# Minibinder side-chain swaps against a DUF2019 protein

The target is a DUF2019 domain-containing protein from Pararhodobacter marinus, and the sequence used may represent a single domain. Its binding site is mostly helical, with aromatic and aliphatic side chains bordered by charged ones, many of them arginines.

Target sequence: MVNRALSDLKPLARLSGERVRLIGAQCGRIEIEAAIVWLDNLARDHCAVEDWDRPALTGIFQQQDALHRILARVSRHHLGTVAAGLKSAEWQTRIHVALALDTLDRRAAEPYLREALARENNELAGQVLLLALARAESENVWRPQSDLDARGEPDRMKRHRPQE

Starting binder, 66 residues: SDERYEAALDEAEDEVERLRARGASNRDIVARAFELLDDEDEDEDEEARDIRIFLFVQVISLAARR

Backbone model:
Amino acid sequence: MVNRALSDLKPLARLSGERVRLIGAQCGRIEIEAAIVWLDNLARDHCAVEDWDRPALTGIFQQQDALHRILARVSRHHLGTVAAGLKSAEWQTRIHVALALDTLDRRAAEPYLREALARENNELAGQVLLLALARAESENVWRPQSDLDARGEPDRMKRHRPQE
Amino acid sequence: SDERYEAALDEAEDEVERLRARGASNRDIVARAFELLDDEDEDEDEEARDIRIFLFVQVISLAARR
């Protein structure tokens, strides 16, 4: 039961890929939203743990990774629900969601990643979003960036486009 | 497998220790994490890709705590 699995994160740590896929396949909108809430809780717990307490830090990271892996395996029909996690107040959650989208449906993630990058103010999360967006743009190579400049700024694309 | 993830955790902790020892900036941390993520193997399976992403996230998260 996905809801029971999300209520006790210790069993989620070190789940095999097969178990992660089975759990992800059972996730609907409610379970995805709960996973994002748990990522937020874990991000806040991370801030409370001292740098020298590596077992506690590792435990938190393993649980965050398990949730990220589950989100990366949900039905692609839920892409928008997963992408809602890019609006989390916690920068660690935004990173995990961005990488989950990269795995789930990289091509379809592009507009969500672009929108998230435009509002991102955390330097580390910003670098992650830049990479994830570049990966998504690589999948959409036939779609010109002129859509980004439809507002009347056509030469910006030429100055900022390093992709070749 | 759990063994591959445990090895990746050890690697992330080692990378963070090295980064902290040299006073790495946030930009340096992210650059190193991307180097680890981009260390792909032509015959890489899906789990290996998942593990590289895990390694990326753990390096950034641990190092951000300074």
């Amino acid at each position: 039961m996905v809801n029971r699995a999300l209520s006790d994160l210790k069993p989620l740590a070190r789940l095999s890929g097969e178990r992660v896929r089975l759990i992800g396949a059972q996730c609907g909108r409610i379970e995805i939203e709960a996973a994002i809430v748990w990522l937020d809780n874990l991000a806040r717990d991370h801030c409370a743990v001292e740098d020298w307490d590596r077992p506690a830090l590792t435990g938190i990271f393993q649980q965050q990774d398990a949730l990220h892996r589950i989100l990366a395996r949900v039905s692609r029909h839920h892409l928008g629900t997963v992408a809602a996690g890019l609006k989390s107040a916690e920068w660690q959650t935004r990173i995990h969601v961005a990488l989950a989208l990269d795995t789930l449906d990289r091509r379809a993630a592009e507009p969500y990643l672009r929108e998230a990058l435009a509002r991102e103010n955390n330097e580390l999360a910003g670098q992650v979003l830049l990479l994830a967006l570049a990966r998504a743009e690589s999948e959409n190579v036939w779609r010109p960036q002129s859509d980004l400049d439809a507002r009347g700024e056509p030469d910006r694309m030429k100055r900022h486009r390093p992709q070749e | 497998s759990d063994e591959r993830y445990e090895a990746a955790l050890d690697e992330a902790e080692d990378e963070v220790e090295r980064l902290r020892a040299r006073g790495a900036s946030n930009r340096d941390i992210v650059a190193r994490a991307f180097e680890l993520l981009d260390d792909e193997d032509e015959d890489e399976d899906e789990e290996a890709r998942d593990i590289r992403i895990f390694l990326f996230v753990q390096v950034i998260s641990l190092a951000a705590r300074r």

All structures and effects on binding described here came from computation, with none measured by experiment.

The starting binder had three helices. The third lay across target F61, W91, H96 and L99, the second met target L124, Q127 and L131, and the first touched target T58 and R69. Each trial was built on and compared with the reference, meaning the best design up to that point.

## Trial 1: N26Y/R66L

With N26Y/R66L, the modelled interface deteriorated. Binder N26, in helix 2, had rested against target E123 and L124, while the terminal R66 only grazed target D51. The variant could not be placed reliably, so its contacts offered no explanation, and neither swap could be singled out.

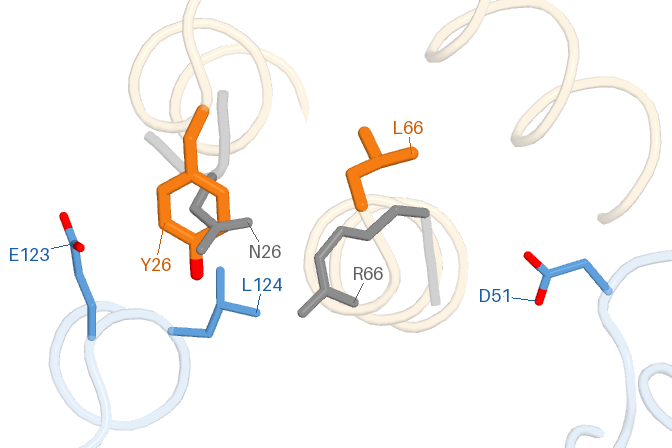
N26Y/R66L near target D51, E123 and L124, with old side chains in gray, new ones in orange and target residues in blue. In every panel, a dashed line is a polar contact in that particular model; the text goes by what most predictions agree on, which may be fewer bonds.

## Trial 2: R49M

R49M left the modelled interface essentially unchanged. The arginine, in binder helix 3, had brushed target T103, and methionine found no consistent partner. Trading the charge for a flexible nonpolar chain apparently offered little, and the reference stayed.

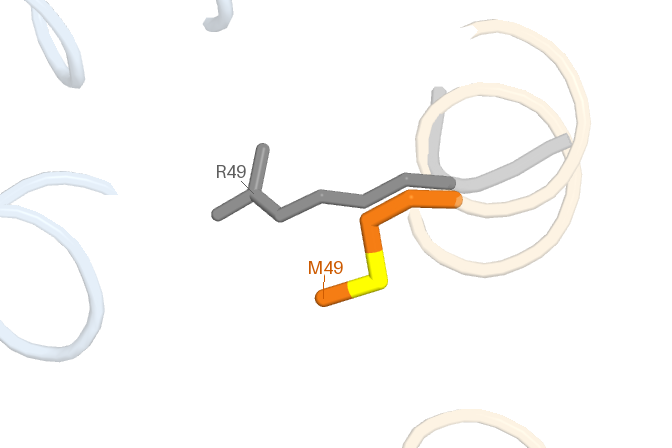
R49M, with the old binder laid onto the new pose and no target residue close enough to draw.

## Trial 3: E46N

The modelled interface held about level after E46N, which was not kept. In the loop before helix 3, binder E46 had formed salt bridges with target R21 and R73. Neutral asparagine lost both, and the pose shifted. New packing elsewhere, including binder F34 against target L99, may have compensated.

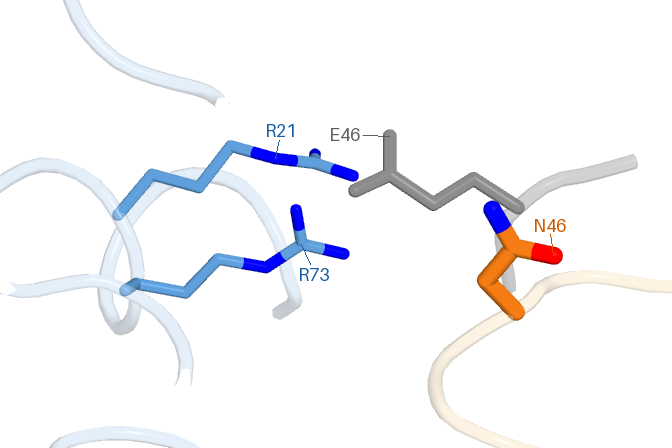
E46N beside target R21 and R73.

## Trial 4: E13Q

E13Q made no appreciable difference to the modelled interface. The helix 1 glutamate had been in marginal contact with target R54 and T58, and glutamine made a hydrogen bond to that arginine. An extra bond at this edge was not enough to displace the reference.

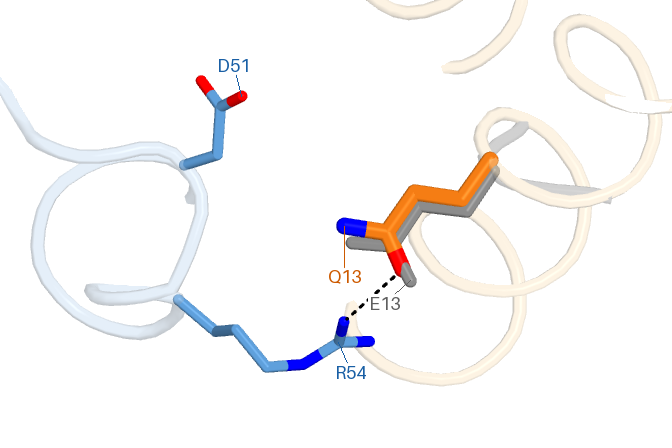
E13Q near target D51 and R54, with the old binder laid onto the new pose.

## Trial 5: S61M

The modelled interface improved with S61M, which entered the reference. Serine, in binder helix 3, had touched only target F61. Methionine kept that contact and reached target W91, Q92 and I95, while binder F34 picked up target V128. The longer, nonpolar chain probably filled space beside the aromatic rings that serine had left empty.

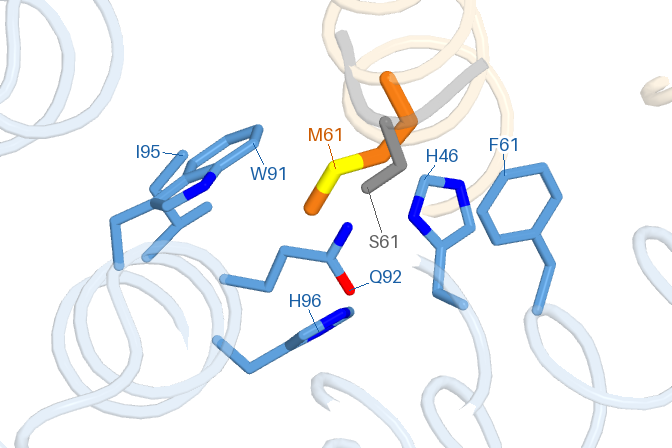
S61M among target F61, W91, Q92 and I95.

## Trial 6: D2E

D2E caused the modelled interface to deteriorate and was dropped. At the start of binder helix 1, both acids lay against target R14 and formed a salt bridge with it. The distant bridge from binder D50 to target R73 disappeared, but the local contacts did not explain the decline.

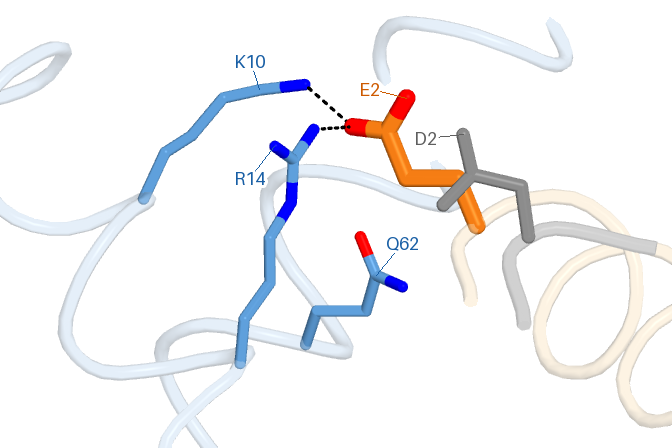
D2E near target K10, R14 and Q62, with the old binder laid onto the new pose.

## Trial 7: R49Y

R49Y improved the modelled interface and was carried forward. In the current reference, the binder's arginine sat near the like charges of target R106 and R135. Tyrosine removed that repulsion and hydrogen-bonded to target T103, while binder N26 gained a hydrogen bond to target E123. Since methionine had not helped on the earlier background, the ring probably contributed something beyond charge removal.

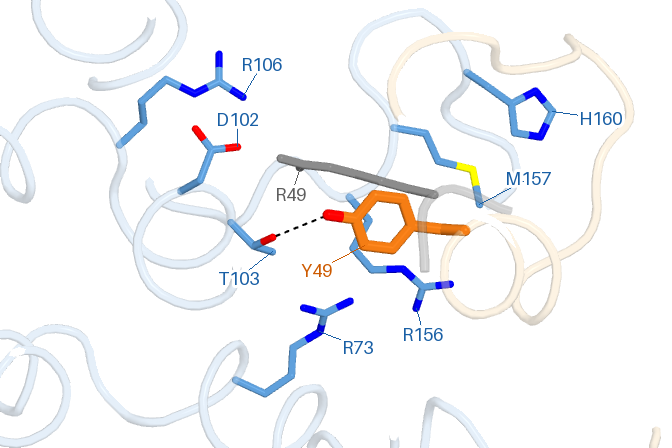
R49Y near target R73, D102, T103 and R106.

## Trial 8: E46V/D50E

Under E46V/D50E, the modelled interface deteriorated sharply, and the pair was discarded. Valine gave up the binder loop's salt bridge to target R21. In helix 3, D50 had paired with target R69, and the longer glutamate reached target R73 as well. Binder F56 also lost target V128. The blame could not be divided, although the earlier E46N result suggested that losing the loop's charge was not the whole cause.

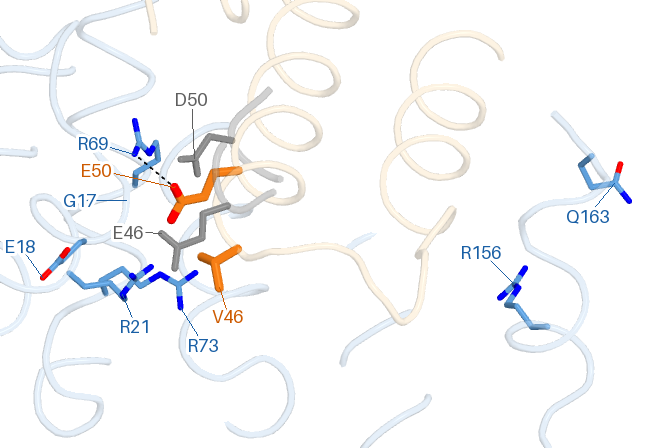
E46V/D50E near target R21, R69 and R73.

## Trial 9: F34L

The modelled interface deteriorated with F34L, so phenylalanine stayed. From binder helix 2, its ring had spanned target L99, V128, L131, A132 and R135, of which leucine retained only L131. The pose shifted, and binder N26, R27 and V30 also lost contacts. This broad patch seemed to need more surface than leucine could supply.

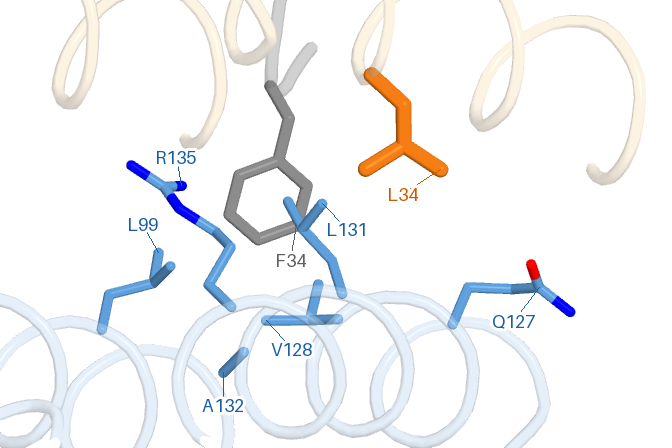
F34L facing target L99, V128, L131, A132 and R135.

## Trial 10: D2V/E44Q

D2V/E44Q brought a large deterioration in the modelled interface and was set aside. Valine lay against target R14, which the aspartate had only skimmed in this reference. Binder loop position 44 had no stable target contact before or after. Both swaps removed negative charge facing an arginine-rich target, but the contacts did not account for so large an effect.

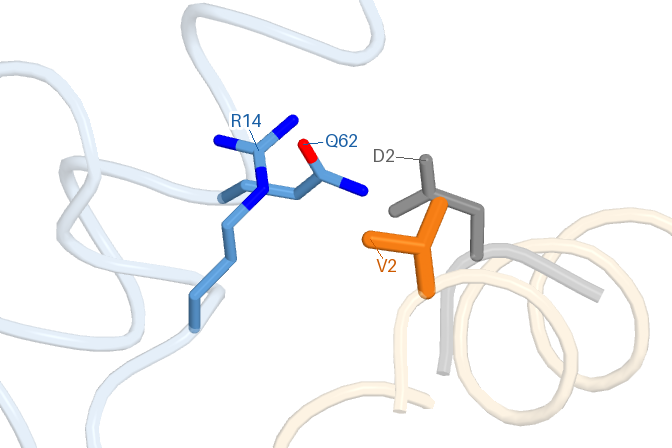
D2V beside target R14 and Q62.

## Trial 11: Y49F/I53V

Y49F/I53V improved the modelled interface, and both helix 3 swaps joined the reference. Phenylalanine replaced the hydrogen bond to target T103 with packing, so the hydroxyl appeared dispensable. Valine sat against target H68, as isoleucine had. The slightly smaller pair may have seated more comfortably, though neither swap was tested alone.

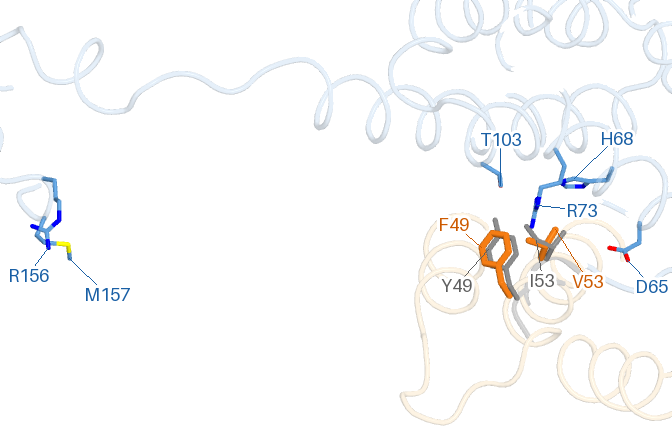
Y49F/I53V near target D65, H68, R73 and T103.

## Trial 12: I60W

After I60W, the modelled interface deteriorated markedly, and isoleucine was retained. Both helix 3 side chains contacted target L124 and V128, but with tryptophan the pose moved. Binder N26, R27 and F49 lost their packing on target E123, Q127 and T103, respectively. The indole was probably too bulky to fit without disturbing the rest.

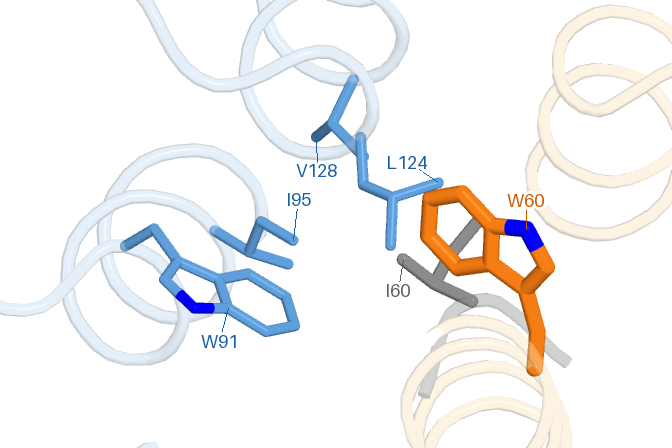
I60W among target W91, I95, L124 and V128.

## Trial 13: D2S

D2S had little effect on the modelled interface and was not adopted. In this reference, binder D2 made a salt bridge with target R14 and a hydrogen bond to target Q62, whereas serine hardly reached the arginine. Those bonds therefore seemed expendable. Short polar residues may simply suit the start of this helix.

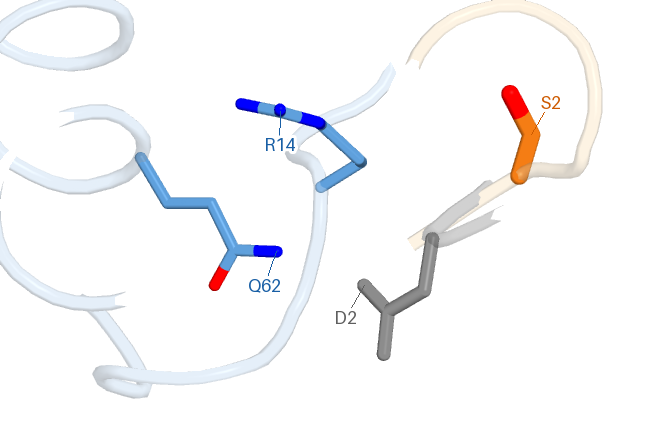
D2S beside target R14 and Q62.

## Trial 14: F56L/I60T

The modelled interface deteriorated substantially with F56L/I60T, and neither swap was kept. Binder F56 had covered target L99 and V128, but leucine held no lasting contact. One turn along helix 3, threonine kept target L124 and lost V128. The pose shifted, and binder N26 lost its contacts too. Shrinking both residues and adding a hydroxyl probably left this nonpolar patch underfilled.

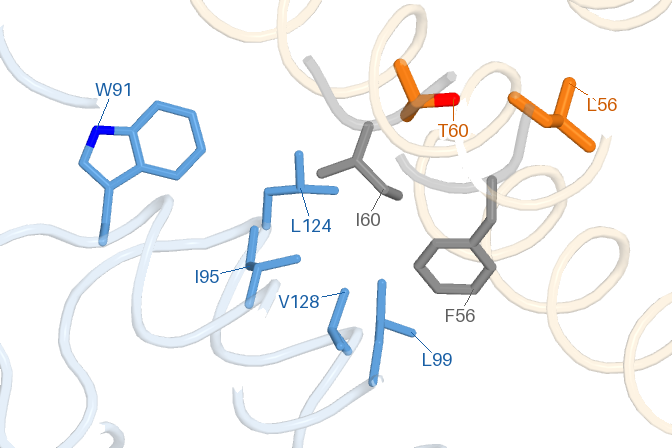
F56L/I60T near target I95, L99, L124 and V128.

## Trial 15: E13W

E13W made the modelled interface deteriorate steeply and was rejected. Where the binder's glutamate had just brushed target R54, tryptophan pressed against it and target D51. Meanwhile, binder F49, D50 and V53 lost contacts with target T103, R73 and H68. Glutamine had been tolerated here, so bulk was a likelier cause than lost charge.

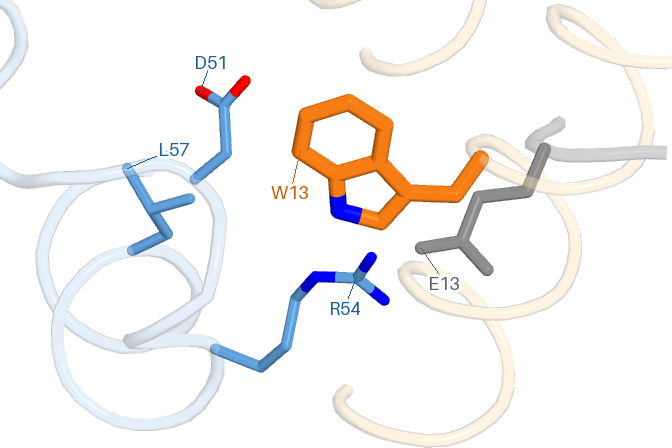
E13W near target D51, R54 and L57.

## Trial 16: Y5S

A large deterioration of the modelled interface followed Y5S, leaving the reference in place. From binder helix 1, tyrosine had hydrogen-bonded to target D65, while serine only grazed target Q62. Binder F49, D50 and V53 again lost contacts. Serine has a hydroxyl too, but it apparently lacked the reach to bridge this gap.

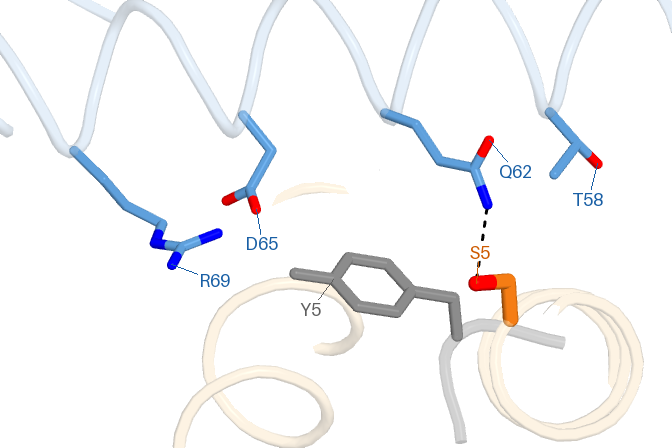
Y5S near target T58, Q62, D65 and R69.

## Trial 17: L37Y

With L37Y, the modelled interface deteriorated severely, and the swap was abandoned. Leucine, in binder helix 2, had lightly touched target R135. Tyrosine lay against that arginine and hydrogen-bonded to target D102, but nearby binder F34 lost target A132. The new ring may have crowded F34, although this small loss did not fully explain the decline.

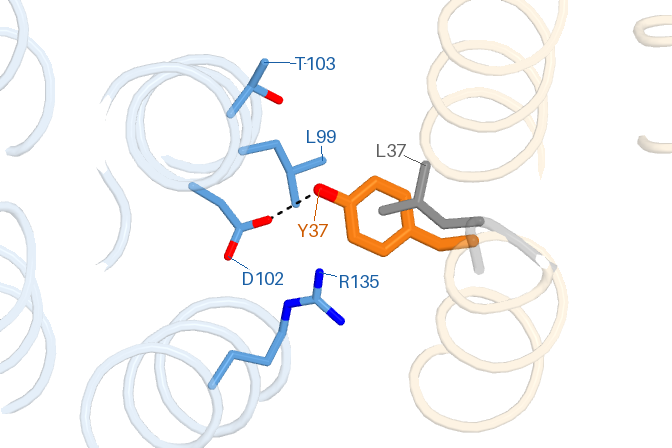
L37Y near target L99, D102, T103 and R135.

## Trial 18: Y5R/Q58R

Y5R/Q58R left the modelled interface about where it was, so the reference stood. Binder R5 turned the hydrogen bond with target D65 into a salt bridge but came close to the positive target R69. In helix 3, binder R58 preserved glutamine's packing on target F61 and added a hydrogen bond to target Q64. Attraction and repulsion may have cancelled, but the swaps were not separated.

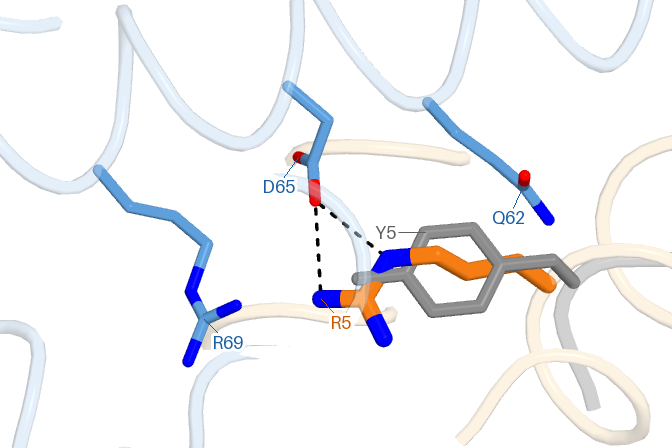
Y5R near target Q62, D65 and R69.

## The resulting design

The best design came from trial 11 and differed from the start by R49F/I53V/S61M, all in helix 3. Its modelled interface was greatly improved over the starting one and was predicted with confidence.

Final binder: SDERYEAALDEAEDEVERLRARGASNRDIVARAFELLDDEDEDEDEEAFDIRVFLFVQVIMLAARR

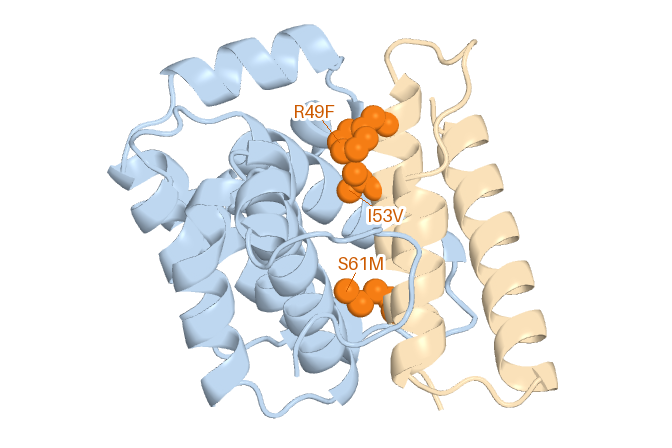
The whole final complex, with the target in pale blue, the binder in pale orange and the side chains that differ from the start as orange spheres.

## What the target wants from a binder

The predictions favored a well-fitted nonpolar core. That meant a broad ring at binder position 34 over target L99, L131 and A132, and a long nonpolar chain at binder 61 beside target W91 and Q92. Binder F56 and I60 were best left together on target L99, L124 and V128. Near target T103, an aromatic residue was preferred at binder 49, with phenylalanine doing best alongside valine at binder 53.

At the rim, the models favored a side chain at binder 5 long enough to bond with target D65, and a short polar one at binder 2. The final model also paired binder E6 and D10 with target R54, D38 with target R135, D50 with target R69 and R73, and R65 with target D51, though none of these binder residues was swapped alone.

The predictions argued against shrinking the core residues and against adding large rings at binder 13, 37 or 60. Extra local contacts were a poor guide by themselves, particularly when established packing was lost elsewhere.